Side-chain preferences of a minibinder against a Clostridium DUF2922 protein

The site considered here, on a DUF2922 domain-containing protein from Clostridium, posed a problem of mixed chemistry. Nonpolar side chains lay among charged ones across helix, strand and loop, and any polar group that a binder covers must give up some of its hydrogen bonds to water. All structures and binding effects described here were predicted by computation, and none was measured.

Target sequence: MEKELYLVLSFKNAGGSITKITLKNIKEDVTEEEVQNLMEKIVTANIFVSKGGDLVSKVKGEIVEKTTESFEMS

Starting minibinder, 84 residues: SEEEERAELARLVRKARTIREALLVLNQIFTMPGQTRRRALRIIAEVRGKLSPEDRRKFDRAVRKIMVSFRDIQRFRRPVPGAQ

Co-folded model of the target and the binder:
């Protein structure tokens, strides 16, 4: 059984829409505090360009687990 | 796949002419797994050469900000053998 973790970061952009940034291959021991700190740096640095304009605020951060179960056929 | 993401990055670099397009390259470098610091800096230098002197100043500020954060975001990821 293989387990993959993704970090999906949702921000509000200047146009009023939601911009999502997805980071793949995430460690299992990521904490809420670390996610909030990363999102704050992303907004403060203001280096991400989105179709709806600059990122203006944090909305939420989600850790998504994808589990793959394989069955061998013989 | 990493190969598909690398191909997308190459397309963004080829098309970059404006500061906004150059910043899109930075977005891709920042979020892409498997990117090394050395490779990132090489791509950044290529894009920088396409910009006006005024836009280079803006770009250099953005590069400084993203490089400060580069190590932070890679710490969220599992180690990749051979990545340095």
């Amino acid at each position: 059984m293989e387990k993959e973790l993704y970090l999906v970061l949702s921000f509000k952009n200047a146009g009023g829409s939601i911009t999502k940034i997805t980071l793949k291959n995430i460690k299992e021991d990521v904490t809420e505090e670390e996610v909030q700190n990363l999102m704050e740096k992303i907004v403060t640095a203001n280096i991400f360009v989105s179709k709806g304009g600059d990122l203006v605020s944090k909305v939420k951060g989600e850790i998504v687990e994808k589990t793959t179960e394989s069955f061998e056929m013989s | 796949s990493e190969e598909e993401e690398r191909a997308e990055l190459a397309r963004l670099v080829r098309k970059a002419r404006t500061i906004r397009e150059a910043l899109l390259v930075l977005n891709q470098i920042f979020t892409m797994p498997g990117q090394t610091r050395r490779r990132a800096l090489r791509i950044i230098a290529e894009v920088r050469g396409k910009l006006s002197p005024e836009d280079r100043r803006k770009f250099d500020r953005a590069v400084r900000k993203i490089m400060v954060s580069f190590r932070d975001i890679q710490r969220f990821r599992r180690p990749v053998p051979g990545a340095q």

Each mutant was made from the best design so far, the incumbent, and compared with it.

Arginine in place of Phe76, in the binder's fourth helix, left predicted affinity about the same. The starting design could not be placed reliably on the target, and the arginine found no consistent partner there. The start remained the incumbent.

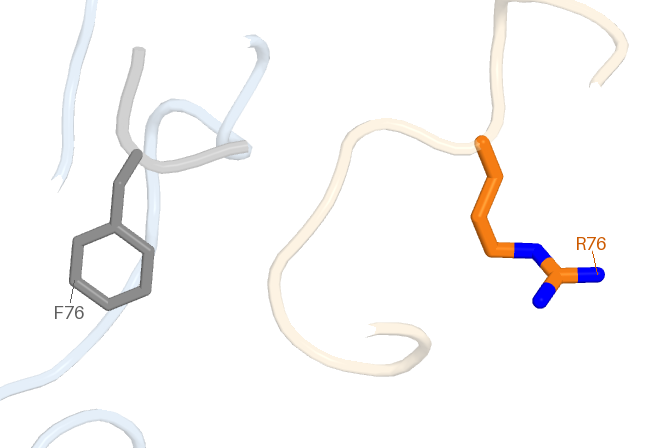
Arginine (orange) in place of Phe76 (gray), with the old binder laid onto the new pose; target residues, blue in other close-ups, were too distant to draw. Each close-up shows one of several predicted models, with close polar atoms joined by dashes; the text counts only contacts that most of the models share.

Methionine in place of Phe76 was predicted to boost binding. Where the start had lacked a settled pose, Met76 lay against target Val30, Glu34 and Leu38, and its backbone hydrogen-bonded to that of target Lys27. A flexible nonpolar chain probably fitted here better than a rigid ring or a charged group. This mutant became the incumbent.

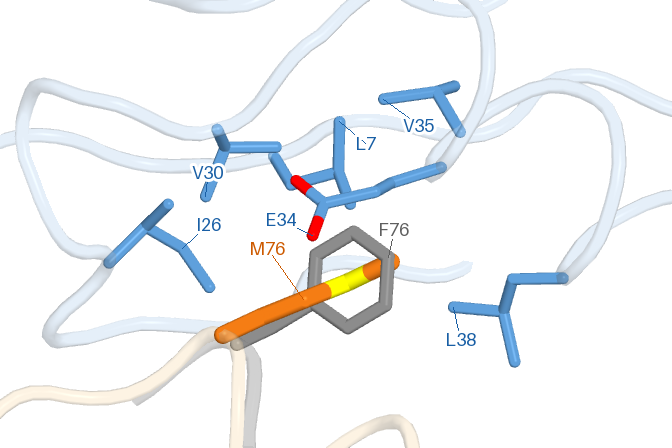
Methionine in place of Phe76, with target Leu7, Ile26, Val30, Glu34, Val35 and Leu38.

With methionine in place of Ile73, also in the fourth helix, predicted affinity decreased. Isoleucine had rested on target Leu23 and Leu38, whereas the mutant had no dependable binding position. Both side chains are nonpolar, so the compact, branched shape of isoleucine may have mattered.

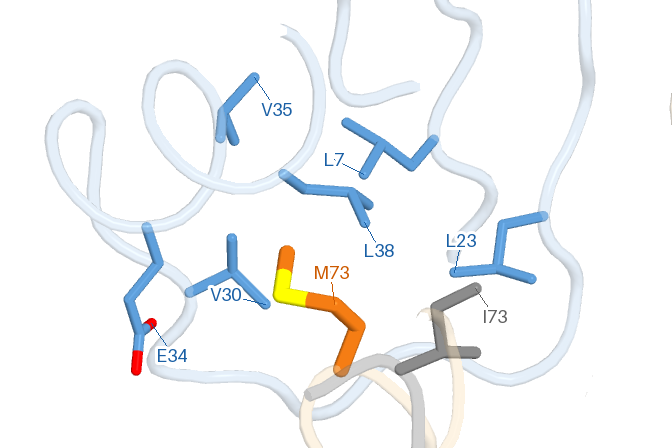
Methionine in place of Ile73, with target Leu7, Leu23, Val30, Glu34, Val35 and Leu38.

Glycine in place of Ser69 had a strongly negative predicted effect. Serine had only grazed target Leu38 and Lys41, yet without it the binder's placement became uncertain. Such light contacts hardly explained the loss, and glycine may instead have loosened the fourth helix.

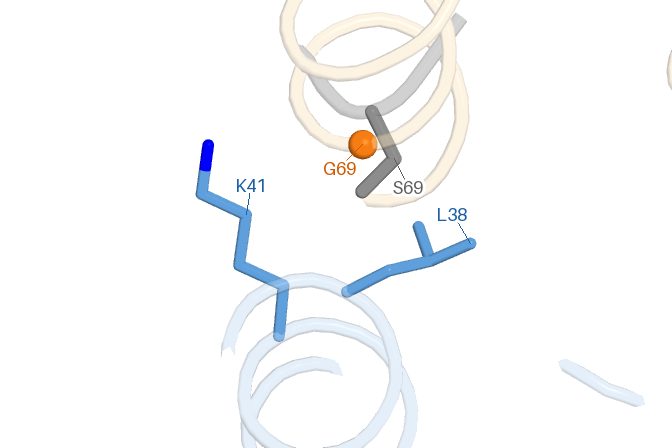
Glycine in place of Ser69, laid onto the earlier design's pose, with target Leu38 and Lys41.

Alanine in place of Arg78, in the loop after the fourth helix, made little difference to predicted binding. Packing moved from target Lys27 to Asn25, while the hydrogen bonds from the binder's backbone to Asn25 persisted. Those bonds need no particular side chain, which may explain the tolerance. The mutation was not kept.

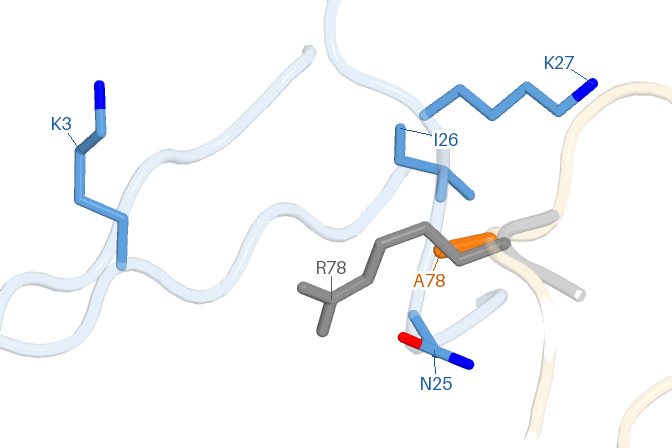
Alanine in place of Arg78, with target Lys3, Asn25, Ile26 and Lys27.

The mutant with glycine in place of Phe30, in the second helix, was expected to be a far weaker binder. The ring had covered target Ile42 and Phe48, and no reliable pose remained once it was gone. Lost nonpolar burial and a less stable helix could both have contributed.

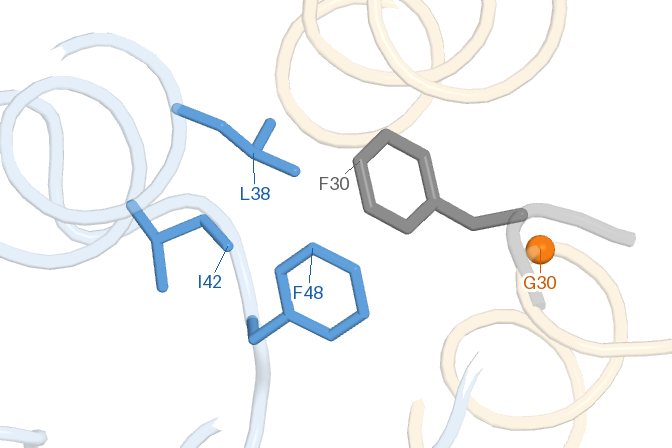
Glycine in place of Phe30, with target Leu38, Ile42 and Phe48.

Valine in place of Leu24, in the same helix, was predicted to be roughly neutral. Either side chain reached target Val49, so the smaller one apparently sufficed. Binder Phe30 lost its contacts with target Ile42 and Phe48, and why this cost so little was unclear. The incumbent retained leucine.

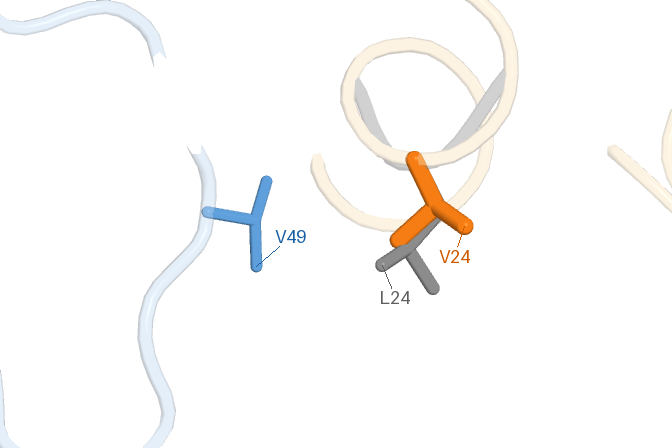
Valine in place of Leu24, with target Val49.

Valine in place of Arg20, one turn earlier, was predicted to diminish binding sharply. Arginine had leaned on target Val49, and the mutant could not be positioned with confidence. Valine may have lacked the necessary reach, and it also suits a helix less well.

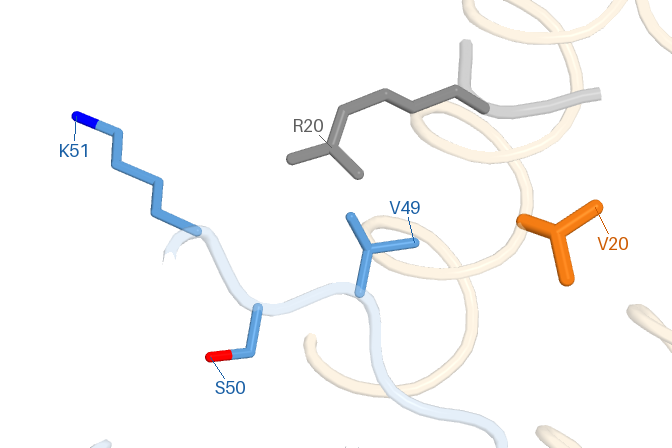
Valine in place of Arg20, laid onto the earlier design's pose, with target Val49, Ser50 and Lys51.

With asparagine in place of Arg78, predicted affinity held steady. This loop residue preserved the backbone bonds to target Asn25 and the contact with target Lys27, and added a hydrogen bond to Asn25. That addition perhaps only replaced a bond to water, and Arg78 stayed.

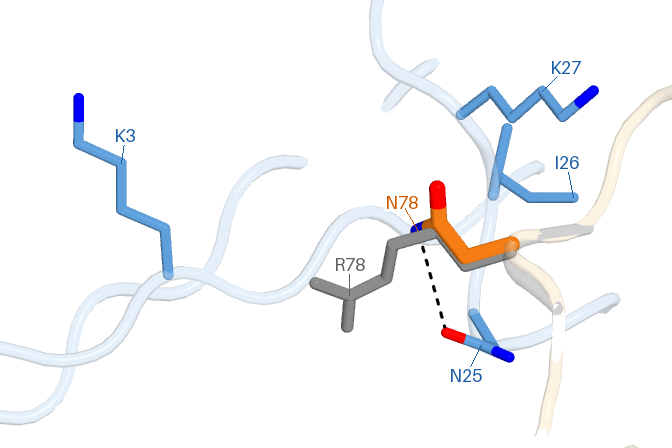
Asparagine in place of Arg78, with target Lys3, Asn25, Ile26 and Lys27.

Phenylalanine in place of Ile66, in the fourth helix, greatly increased predicted affinity. Both residues met target Ile47, but the surroundings changed. Binder Asn27 gained a hydrogen bond to the backbone of Ile47, binder Phe30 reached target Leu23, and binder Val68 met target Lys41, while binder Lys65 left Ile47. The larger ring may have seated both helices better. This mutant, which also carried Met76, became the incumbent.

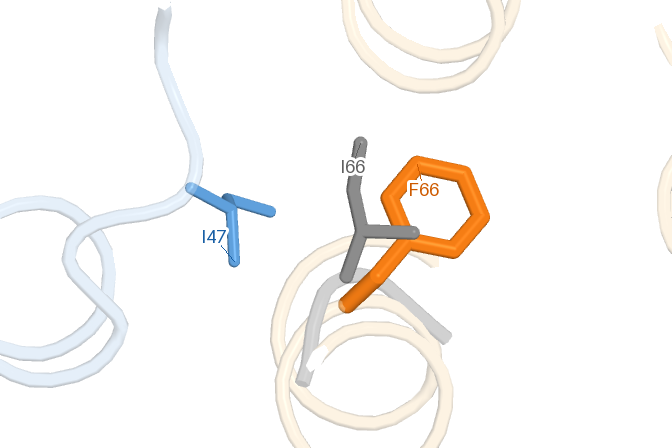
Phenylalanine in place of Ile66, with target Ile47.

For isoleucine in place of the neighbouring Lys65, the predicted effect was strongly negative. Lysine had contacted target Ala45, and isoleucine touched both Ala45 and Ile47, while binder Met76 lost target Val35. The branched side chain might have nudged the helix, but the contacts did not account for so large a drop.

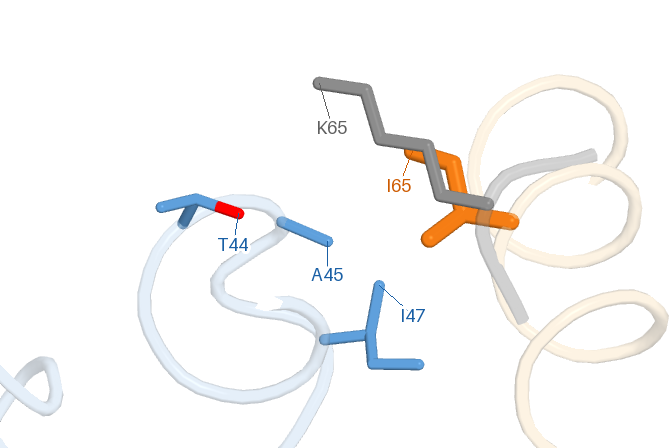
Isoleucine in place of Lys65, with target Thr44, Ala45 and Ile47.

Serine in place of Thr31, in the second helix, gave a mutant expected to bind about as well as the incumbent. Threonine had sat against target Leu23 and Phe48, whereas serine merely brushed Leu23. A new contact between binder Pro33 and target Asn25 may have compensated, or the missing methyl may have contributed little. Threonine was retained.

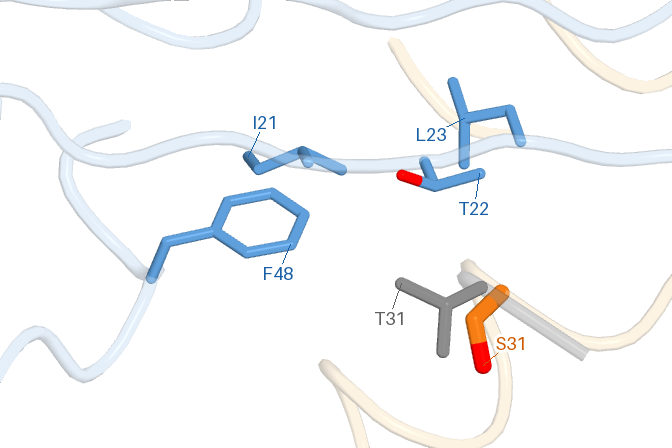
Serine in place of Thr31, with target Ile21, Thr22, Leu23 and Phe48.

Lysine in place of Arg77, in the binder's terminal loop, decreased predicted affinity steeply. Arginine had hydrogen-bonded to the backbone of target Lys24 and lain against Asn25, but lysine only skimmed target residues Lys24 to Lys27. Binder Arg20, Asn27 and Phe30 also lost their respective contacts with target Val49, Ile47 and Leu23. Since the charge was conserved, arginine's reach and hydrogen-bonding geometry were the likely difference.

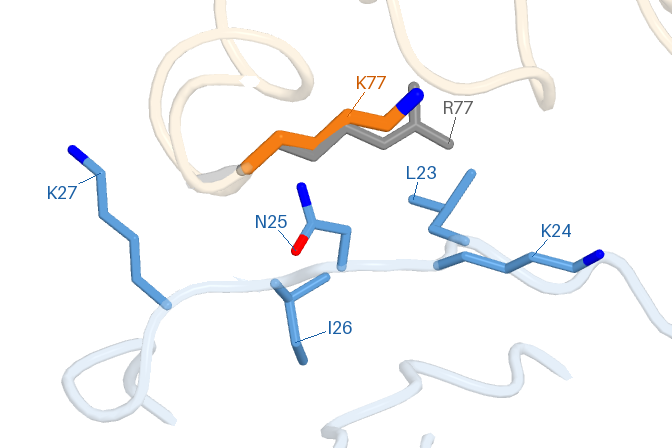
Lysine in place of Arg77, with target Leu23, Lys24, Asn25, Ile26 and Lys27.

Glycine in place of Asp72, in the fourth helix, was predicted to diminish binding greatly. Aspartate had formed a salt bridge with target Lys41. In the mutant the pose shifted, and the glycine backbone bonded to target Lys27. Binder Lys65, Phe66 and Phe70 picked up contacts, but binder Phe30 came away from target Leu23, Ile42 and Phe48. The charge pair may have held the binder in register, although glycine's flexibility could also have played a part.

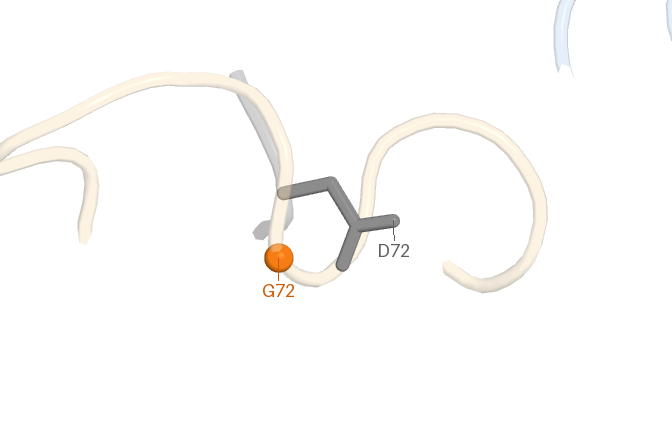
Glycine in place of Asp72, with the old binder laid onto the new pose and no target residue near enough to draw.

Glutamine in place of Glu5, in the first helix, had no appreciable predicted effect and was not carried forward. Glutamate had made only glancing contact with target Lys24, and glutamine had no lasting partner, suggesting that this charge mattered little in that design.

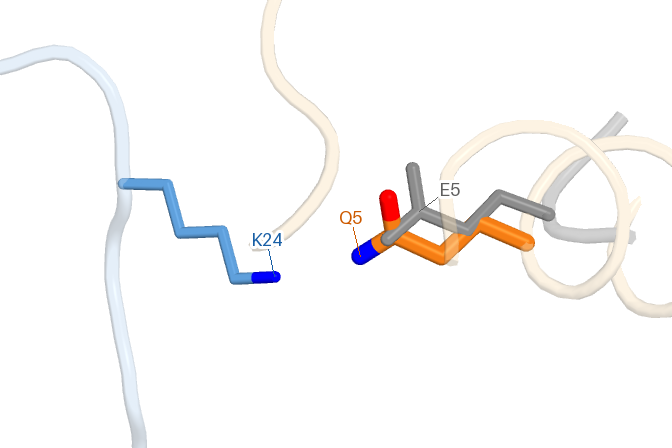
Glutamine in place of Glu5, with target Lys24.

With leucine in place of Ser69, the design was expected to be a much stronger binder. Serine had scarcely reached target Leu38, Lys41 and Ile42, whereas leucine nestled among target Lys41, Ile42, Ile47 and Phe48. Binder Lys65 regained target Ile47, while binder Val68 and Asp72 lost their packing against target Lys41 and binder Arg71 came near its like charge. Filling a largely nonpolar hollow with a good helix former probably outweighed those costs, and glycine had offered neither advantage. This mutant became the incumbent.

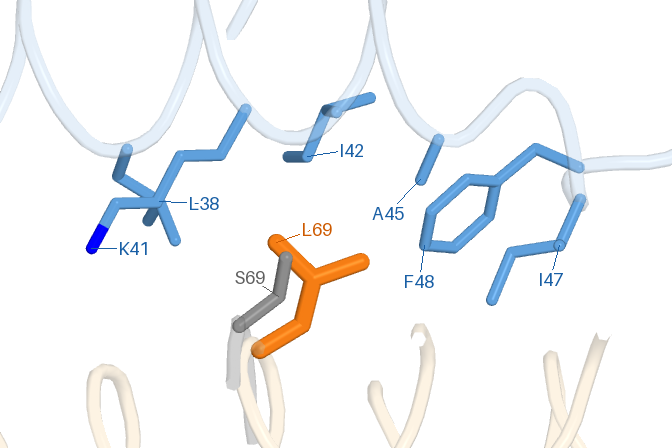
Leucine in place of Ser69, with target Leu38, Lys41, Ile42, Ala45, Ile47 and Phe48.

Glycine in place of Asn27, in the second helix, left predicted binding essentially unchanged. Asparagine had hydrogen-bonded to the backbone of target Ile47 and Val49 and rested on Phe48, which glycine hardly reached. Binder Leu23 also lost target Val49. New contacts from binder Ala62 to target Ile47 and from binder Phe66 to target Phe48 may have offset these losses. Asparagine stayed.

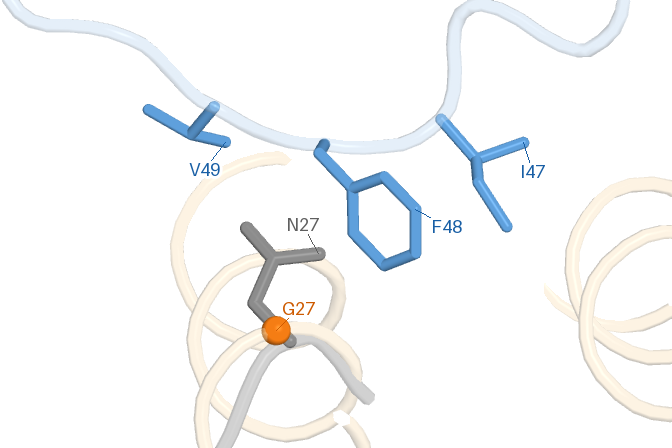
Glycine in place of Asn27, with target Ile47, Phe48 and Val49.

For glycine in place of Ala62, in the fourth helix, the predicted effect was negligible. Both residues lay at the fringe of target Ile47, so there was probably little to lose, although binder Leu23 again parted from target Val49. The incumbent stood.

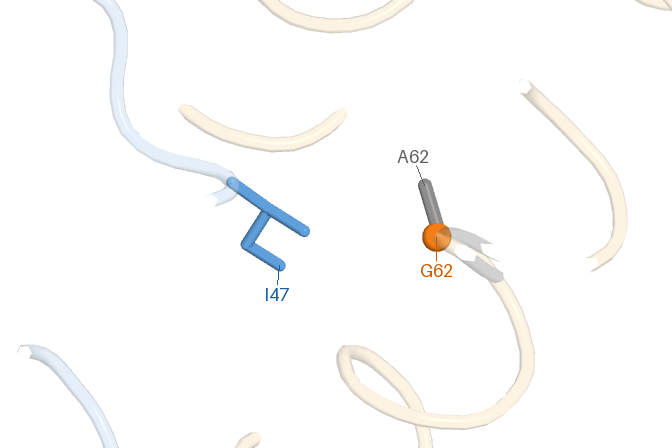
Glycine in place of Ala62, with target Ile47.

The best design overall combined methionine in place of Phe76, phenylalanine in place of Ile66 and leucine in place of Ser69. It was predicted to bind far more strongly than the start, with a confidently modelled interface.

Its sequence: SEEEERAELARLVRKARTIREALLVLNQIFTMPGQTRRRALRIIAEVRGKLSPEDRRKFDRAVRKFMVLFRDIQRMRRPVPGAQ

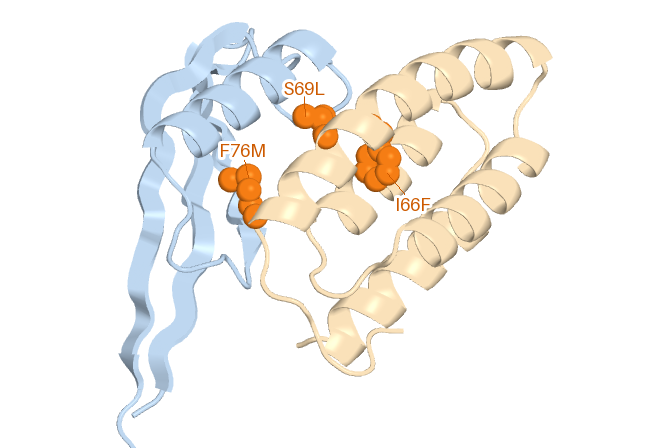
The whole final complex, with the target pale blue, the binder pale orange and the side chains that differ from the start as orange spheres.

Taken together, the predictions favored well-fitted nonpolar side chains along the binder's fourth helix: an aromatic ring at 66 against target Ile47, leucine at 69 beside target Ile42 and Phe48, isoleucine at 73 on target Leu23, and flexible methionine at 76 among target Val30, Val35 and Leu38. On the second helix they favored the ring of Phe30 and the long side chain of Arg20. The preferred polar anchors were binder Asp72, paired with target Lys41, and binder Arg77, bonded to the backbone of target Lys24.

Binder position 78, which bonded through its backbone, tolerated the mutations tried, as did positions 5, 24, 27, 31 and 62. The predictions argued against glycine at 30, 69 or 72, valine at 20 and isoleucine at 65. They also disfavored the seemingly conservative methionine at 73 and lysine at 77, where matching nonpolar character or charge alone was not enough.